The starting design is a 66-residue minibinder that lays two helices across a loop-rich surface of its target, a DUF4369 domain-containing protein from Parabacteroides.

Target sequence: MKRFYLFLSILFLTIFMSSCSNDPSNPSPEEGYSKLIIKAETKSANEPTEEIIFTGDDILWFNGTTKEIRFKDNYYQQNSISLYANIKFYLDDKYLFSTLTRVSDVNSQIFNSPVFYYSIIENKFFINDGYPDIAVLGSLTEIQKIRDENMQAIANEWDKFIGYMKKVNKYKE

Starting design: PTLKETVDVLFAIMQILMDELQKVRAMPPSEENDKREKEIVETFRKVSKIHHRLLYPYIKEEEAKQ

Here is the predicted structure of the unmutated complex.
């Protein structure tokens, strides 16, 4: 059963990447349109390499209030993100910021820095300033202060990511 | 029970609920299975909230021993 889900996840990733590469309704880069790419470092047998795990074209929307990120294929897979500790966001080939990557609720942990995670319970992906959501922790001021400081360290780069999502009409509130 | 024991028991309950959730999600869709799934998710959210609210002071307590 687990190998069947993993096989389906790999298949959907491959199909998703192939089917989303050229949407003619999207603006081209030559019109000042930025290109968002997210990479993770893989470990090969001899050399680690970076691989693209998704792009801005794969994203349906990001909600700035809920922190949910939705992909055009909702089958984009928790198993692929569990292979990585971190992912890196690039805009127009320039590094912006990194986040931790997690599948939620498989470890008893609290993170107070930017994290991209899949929630098994919600069946949703999030990019948030920490895990679990601050409301789950009683909105503790001490924790929120730490999370705010870590977000402030990447504020300019985060604003470029948000600006991209607004520019391509993929930002919600 | 100690704080650690409570945090560990709540996490064990979360894992039991997660396992049950995955079993229900693998079943054919039905009104009964959808209701069961929602009940498990609601219960998990409640247990997870208590777990994490105790986990934070437990972590701080362990850090103070350093």
């Amino acid at each position: 059963m687990k190998r069947f889900y993993l096989f389906l996840s790999i298949l959907f990733l491959t199909i998703f990447m192939s089917s989303c590469s050229n949407d003619p309704s999207n603006p081209s880069p030559e019109e000042g349109y930025s290109k968002l790419i997210i990479k993770a470092e893989t470990k090969s047998a001899n050399e680690p390499t970076e691989e693209i795990i998704f792009t801005g074209d794969d994203i349906l929307w990001f909600n700035g209030t809920t922190k949910e990120i939705r992909f055009k294929d909702n089958y984009y897979q928790q198993n692929s993100i569990s292979l990585y500790a971190n992912i890196k966001f690039y805009l127009d080939d320039k590094y912006l910021f990194s986040t931790l990557t997690r599948v939620s609720d498989v470890n008893s942990q609290i993170f107070n820095s930017p994290v991209f995670y899949y929630s098994i319970i919600e069946n949703k992906f999030f990019i948030n300033d920490g895990y679990p959501d601050i409301a789950v922790l009683g909105s503790l001021t001490e924790i929120q202060k730490i999370r705010d400081e870590n977000m402030q360290a990447i504020a300019n780069e985060w604003d470029k990511f948000i600006g991209y999502m607004k520019k391509v009409n993929k930002y919600k509130e | 029970p100690t704080l650690k024991e409570t945090v560990d028991v709540l996490f064990a309950i979360m894992q039991i609920l997660m396992d049950e959730l995955q079993k229900v999600r693998a079943m054919p869709p039905s009104e009964e299975n959808d209701k069961r799934e929602k009940e498990i998710v609601e219960t998990f959210r409640k247990v997870s909230k208590i777990h994490h609210r105790l986990l934070y002071p437990y972590i701080k307590e362990e850090e103070a021993k350093q």

On the binder's first helix, Phe11, Gln15 and Met18 line the target loop from Asp105 to Ser108, and Arg25 hydrogen-bonds to the backbone of target Ile120 and Ile121. The second helix runs from a salt bridge between binder Arg45 and target Glu122 to another between binder Lys60 and target Glu142. All structures and outcomes here are model predictions, untested by experiment. Below, residues belong to the binder unless marked as the target's.

## Candidate 1

Following p.Met18Gln and p.Ala26Ile, the target is predicted to be bound far worse than by the starting design. Met18 lies against target Asp105, Ile120 and Ile121, whereas Gln18 touches target Val106 and Ile120. Position 26 stays off the interface. A polar amide probably suits this largely hydrophobic patch poorly. Both edits are dropped.

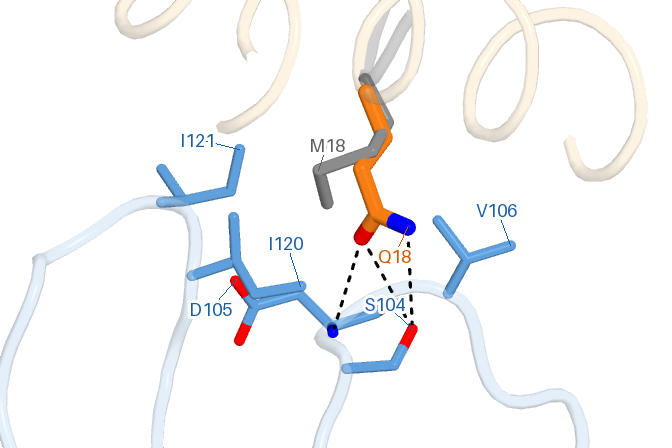
The edit p.Met18Gln near target Asp105, Val106, Ile120 and Ile121, with the old side chain gray, the new one orange and target residues blue. Dashes in these pictures mark polar contacts in a single prediction; some don't hold up in repeat predictions, and the text doesn't count them.

## Candidate 2

Here p.Gln22Leu and p.His52Tyr are examined. Predicted binding is enhanced. His52 touches only target Pro132, but Tyr52 also reaches target Ile110, Tyr131 and Val136 and hydrogen-bonds to target Asp105. Leu22 just grazes target Ile120. The larger, hydroxyl-tipped ring is the likelier contributor, though neither edit is isolated. Both are carried forward as the best design so far.

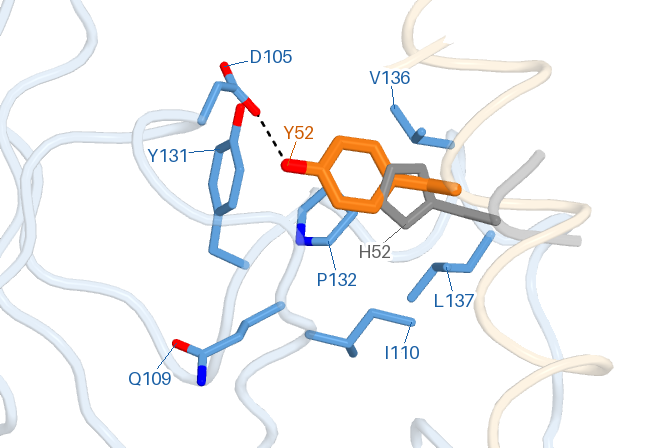
The edit p.His52Tyr among target Asp105, Ile110, Tyr131, Pro132 and Val136.

## Candidate 3

On this prediction, p.Leu22Lys and p.Arg25Lys would make binding weaker than in the best design so far. Neither lysine holds a contact, so the bonds from Arg25 to the backbone of target Ile120 and Ile121 vanish. Arg45 also loses its salt bridge. Lysine probably lacks the reach and forked hydrogen-bonding group needed at position 25. Neither edit is kept.

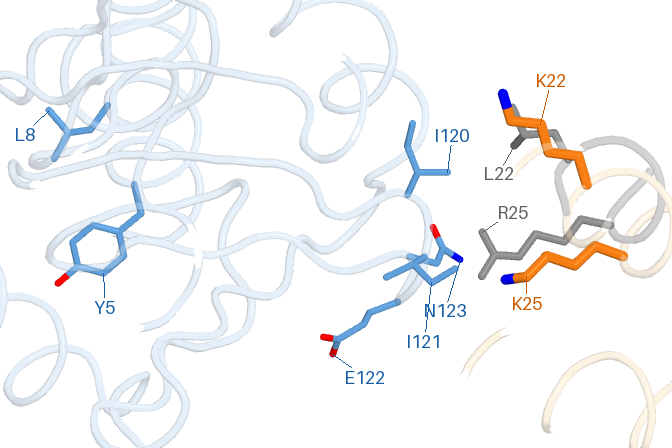
The edits p.Arg25Lys and p.Leu22Lys beside target Ile120, Ile121 and Glu122.

## Candidate 4

Here p.Lys49Val and p.His51Lys sharply lower predicted binding. Val49 sits more firmly against target Val136 than lysine does. Lys51 retains histidine's hydrogen bond to target Ser108 and adds one to the backbone of target Val106. However, the binder settles into a different position, and Phe11, Met14 and Gln15 let go of target Asp105, which may outweigh the local gains. The edits are discarded.

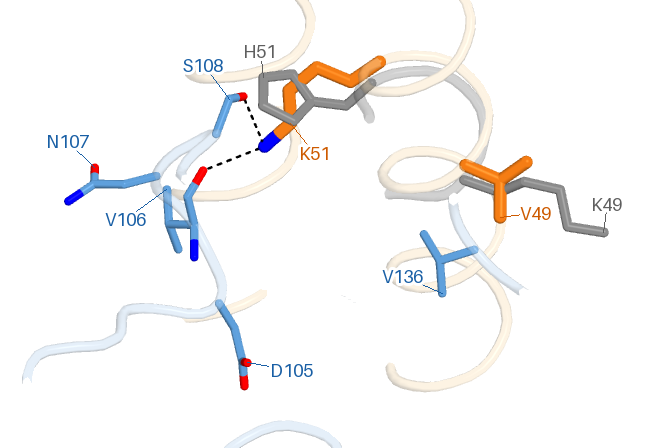
The edits p.His51Lys and p.Lys49Val with target Val106, Ser108 and Val136.

## Candidate 5

On the matter of p.Glu32Ala and p.Val41Ile, predicted binding is essentially unaffected. Position 32 is away from the target, and Ile41 meets target Ile121 as valine does. Either branched hydrophobic side chain appears adequate here. The best design so far is unchanged.

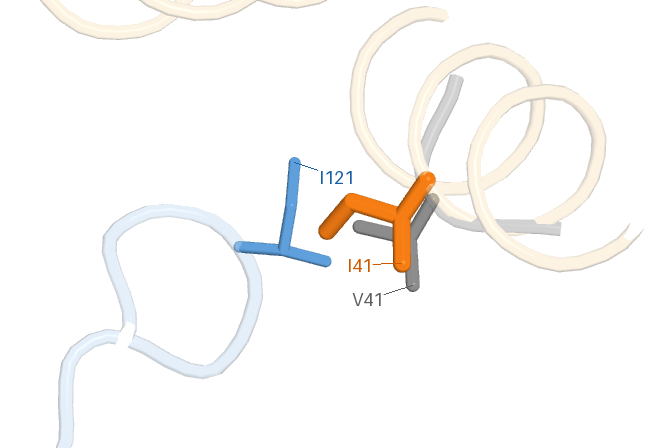
The edit p.Val41Ile next to target Ile121.

## Candidate 6

Two changes are made to the binder: p.Met18Ile and p.Lys23Arg. The computed outcome for binding is no appreciable change. Ile18 keeps methionine's contacts with target Asp105 and Ile120 and adds target Ile121, while position 23 remains uninvolved. Phe11, Met14 and Tyr52 lose their links to target Asp105, perhaps offsetting that gain. Position 18 seems to tolerate another sizeable hydrophobic residue, but the edits are not adopted.

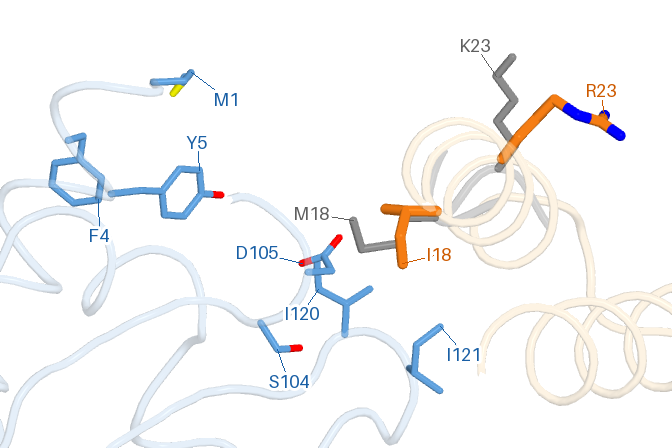
The edits p.Met18Ile and p.Lys23Arg, shown with target Asp105, Ile120 and Ile121.

## Candidate 7

Following p.Arg45Tyr, p.Lys49Trp and p.Arg53Val, the target is expected to be bound far worse than by the best design so far. Tyr45 touches target Ile121 but reduces the salt bridge with target Glu122 to a hydrogen bond. Trp49 rests against target Val136. Val53 still touches target Leu137, yet cannot make arginine's bonds to the backbone of target Ala135 and Val136. The added hydrophobic surface apparently cannot replace these polar anchors. None of the edits is kept.

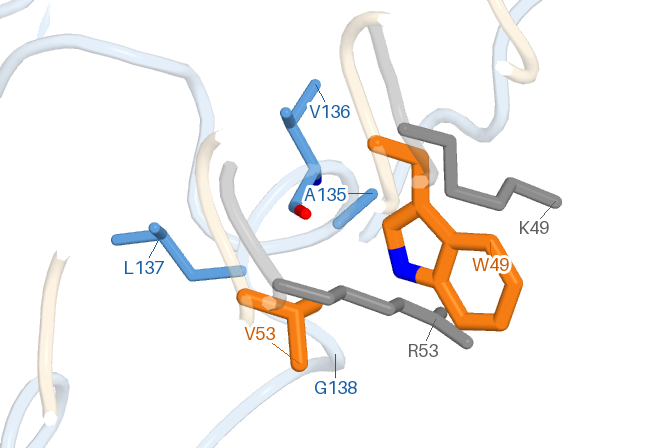
The edits p.Arg53Val and p.Lys49Trp near target Ala135, Val136 and Leu137.

## Candidate 8

Here p.Phe11Ser and p.Tyr52Trp are examined. Modelled binding is greatly diminished. Phe11 covers target Asp105, Asn107 and Ser108, whereas Ser11 only brushes the last. Trp52 spreads further than tyrosine, to target Ser108, Gln109 and Leu137, but loses the hydrogen bond to target Asp105. Either the missing ring at 11 or the extra bulk at 52 could be responsible. Both edits are dropped.

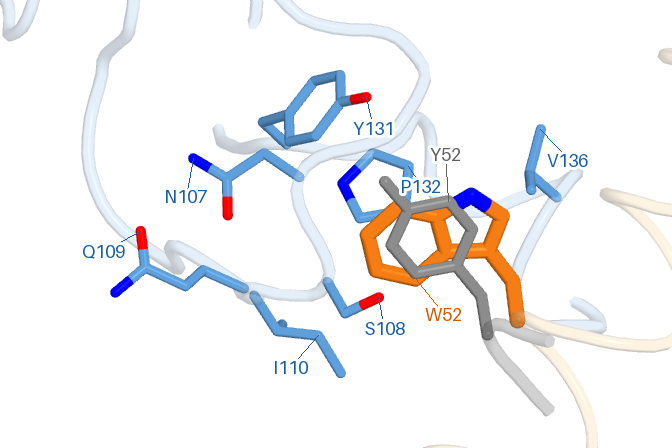
The edit p.Tyr52Trp among target Ser108, Gln109, Ile110, Tyr131, Pro132 and Val136.

## Candidate 9

On this prediction, p.Ser48Ala and p.Tyr52Arg would make binding much weaker. Ala48 gives up serine's faint contact with target Val136. Arg52 hydrogen-bonds to target Tyr131 and the backbone of target Asp105 and Asn107, but no longer reaches target Ile110. A flexible, charged chain probably fills this partly hydrophobic pocket less well than tyrosine's ring. The edits are set aside.

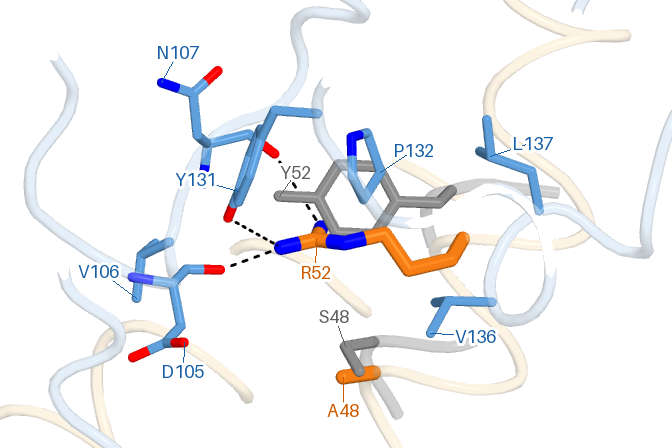
The edits p.Tyr52Arg and p.Ser48Ala with target Asp105, Asn107, Tyr131 and Val136.

## Candidate 10

Here p.Leu22Gln, p.His51Phe and p.Tyr52Phe lower predicted binding. Gln22 skims target Ile120 much as leucine does. Phe51 touches target Ser108 without histidine's hydrogen bond, and Phe52 keeps tyrosine's ring contacts without its bond to target Asp105. The polar groups at 51 and 52 therefore seem useful, although their contributions cannot be separated. The best design so far stands.

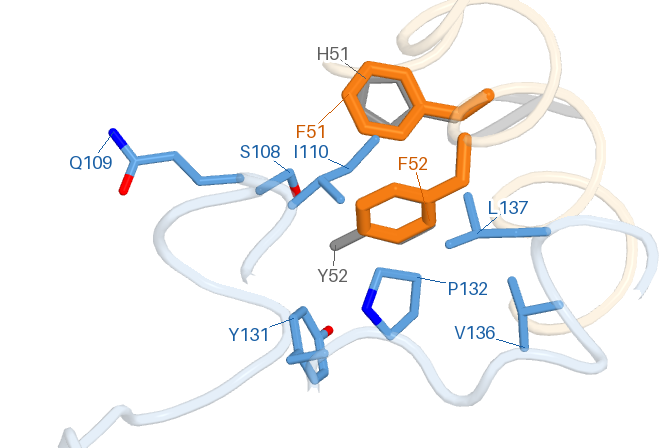
The edits p.Tyr52Phe and p.His51Phe beside target Ser108, Ile110, Tyr131, Pro132 and Val136.

## Candidate 11

On the matter of p.Lys23Leu and p.Tyr52Ser, computed binding suffers badly. Position 23 touches the target in neither form. Ser52 reaches only target Val136, abandoning target Asp105, Ile110, Tyr131 and Pro132. Serine has a hydroxyl but is presumably too short to place it or to fill the pocket. Neither edit is retained.

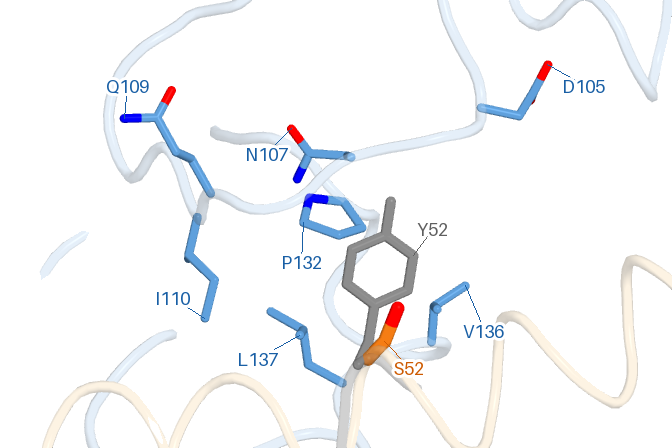
The edit p.Tyr52Ser near target Asp105, Ile110, Pro132 and Val136.

## Candidate 12

Three changes are made to the binder: p.Arg45Met, p.Arg53Phe and p.Tyr56Met. The predicted outcome for binding is a steep decline. Met45 cannot form the salt bridge with target Glu122, and Phe53 loses all of arginine's contacts. Met56 still meets target Ile110 and Ile143, but lacks tyrosine's contact with target Leu140 and its hydrogen bond to target Glu142. Stripping polar partners from this helix is the likely cause. All three edits are dropped.

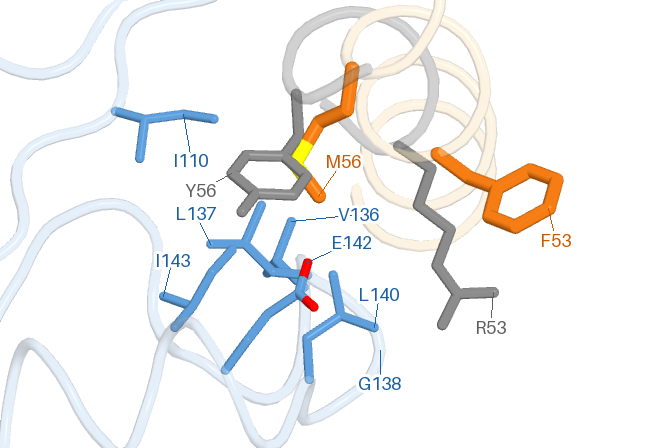
The edits p.Tyr56Met and p.Arg53Phe with target Ile110, Val136, Leu140, Glu142 and Ile143.

## Candidate 13

Following p.Met18Ala and p.Leu55Tyr, the target is predicted to be bound far worse than by the best design so far. Ala18 falls short of target Asp105 and Ile120. Tyr55 keeps leucine's contacts with target Gln109 and Ile110 and adds a hydrogen bond to the backbone of target Ser108. Met14, Gln15 and Tyr52 all release target Asp105. A gap at 18 is a plausible cause, though the larger residue at 55 may contribute. The edits are discarded.

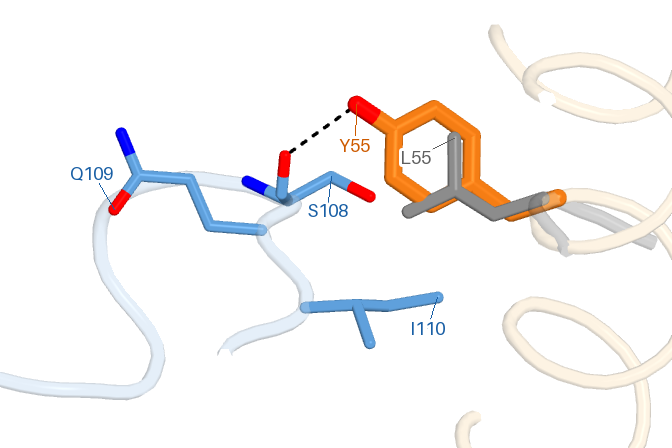
The edit p.Leu55Tyr against target Ser108, Gln109 and Ile110.

## Candidate 14

Here p.Leu21Phe, p.Leu22Ile and p.Ile59Gly are examined. Predicted binding is diminished. Phe21 extends leucine's contact with target Ile121 to target Ile120, while Ile22 and Gly59 lose light contacts with target Ile120 and Ile110, respectively. Phe11, Met14 and Gln15 also detach from target Asp105. Bulk at 21 may displace the first helix, and glycine may loosen the second. None of the edits is adopted.

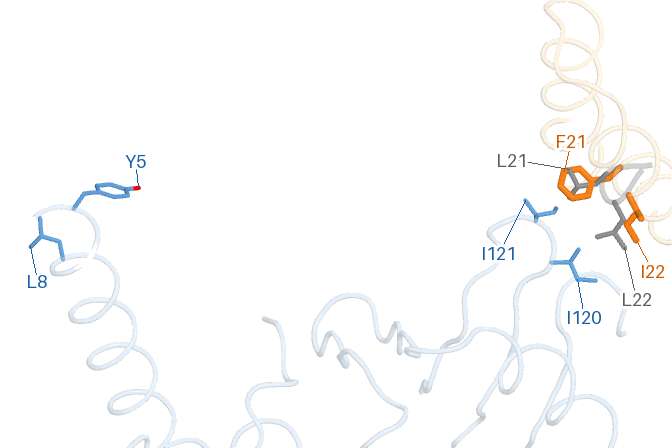
The edits p.Leu21Phe and p.Leu22Ile beside target Ile120 and Ile121.

## Candidate 15

On this prediction, p.Val9Thr, p.Val41Ile and p.Lys49Pro would make binding stronger. Position 9 stays off the interface, and Ile41 keeps the contact with target Ile121. Pro49 nestles against target Val136, which lysine only grazes, and Leu55 gains target Ser108. The contacts do not fully explain the result, since Ile41 appears in an earlier neutral candidate, and Val49 and Trp49 reach target Val136 in poorer ones. Proline may subtly reshape the helix, but its effect is not isolated. All three edits are carried forward as the best design so far.

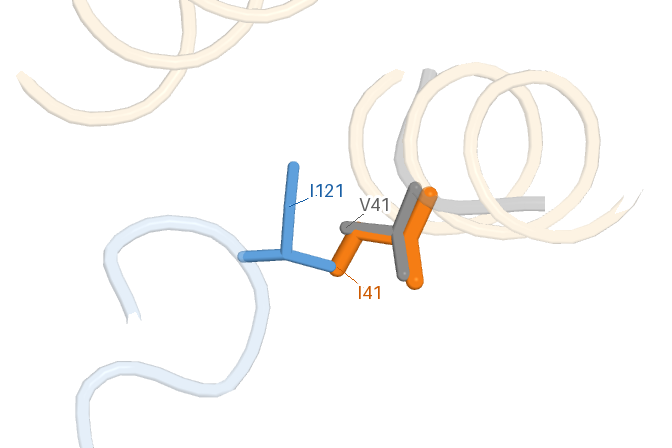
The edit p.Val41Ile alongside target Ile121.

## Candidate 16

Here p.Phe11Tyr and p.Leu21His sharply lower modelled binding. Tyr11 hydrogen-bonds to the backbone of target Val106 and stays on target Ser108, but leaves target Asp105 and Asn107. His21 touches target Ile121 as leucine does, while Arg25 loses its bond to that residue's backbone. Added polarity at these two nonpolar positions may unsettle the first helix. Neither edit is kept.

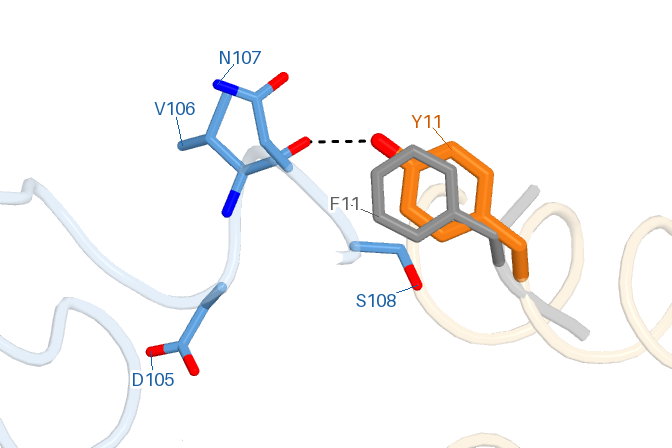
The edit p.Phe11Tyr at target Asp105, Val106, Asn107 and Ser108.

## Final design and target preferences

Candidate 15 is the best overall, carrying p.Val9Thr, p.Gln22Leu, p.Val41Ile, p.Lys49Pro and p.His52Tyr. It is predicted to bind far better than the starting design, through a confidently modelled interface.

Final design: PTLKETVDTLFAIMQILMDELLKVRAMPPSEENDKREKEIIETFRKVSPIHYRLLYPYIKEEEAKQ

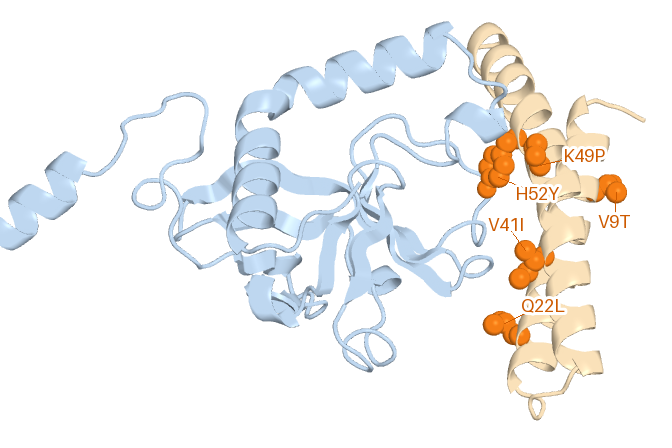
The final complex, with the target pale blue, the binder pale orange and side chains that differ from the start as orange spheres.

The predictions favor a binder that surrounds target Asp105, using Phe11, Met14 and Phe44 for surface contact and Gln15 and Tyr52 for hydrogen bonds. At position 52 they favor tyrosine, whose ring fits among target Ile110, Pro132 and Val136. Target Ile120 and Ile121 suit hydrophobic partners: methionine or isoleucine at 18, leucine at 21, and valine or isoleucine at 41. Leu55 covers target Ser108 to Ile110, and Pro49 meets target Val136 in the best combination.

Around these, the predictions favor keeping the polar anchors: Arg25 and Arg53 for exposed target backbone, Arg45 for target Glu122, His51 for target Ser108 and Tyr56 for target Glu142. They disfavor designs that make these anchors nonpolar, put small or polar residues at 11 or 18, or gain local contacts while the first helix slips from target Asp105 toward Val106. Because every candidate combines edits, these preferences for individual positions remain inferences.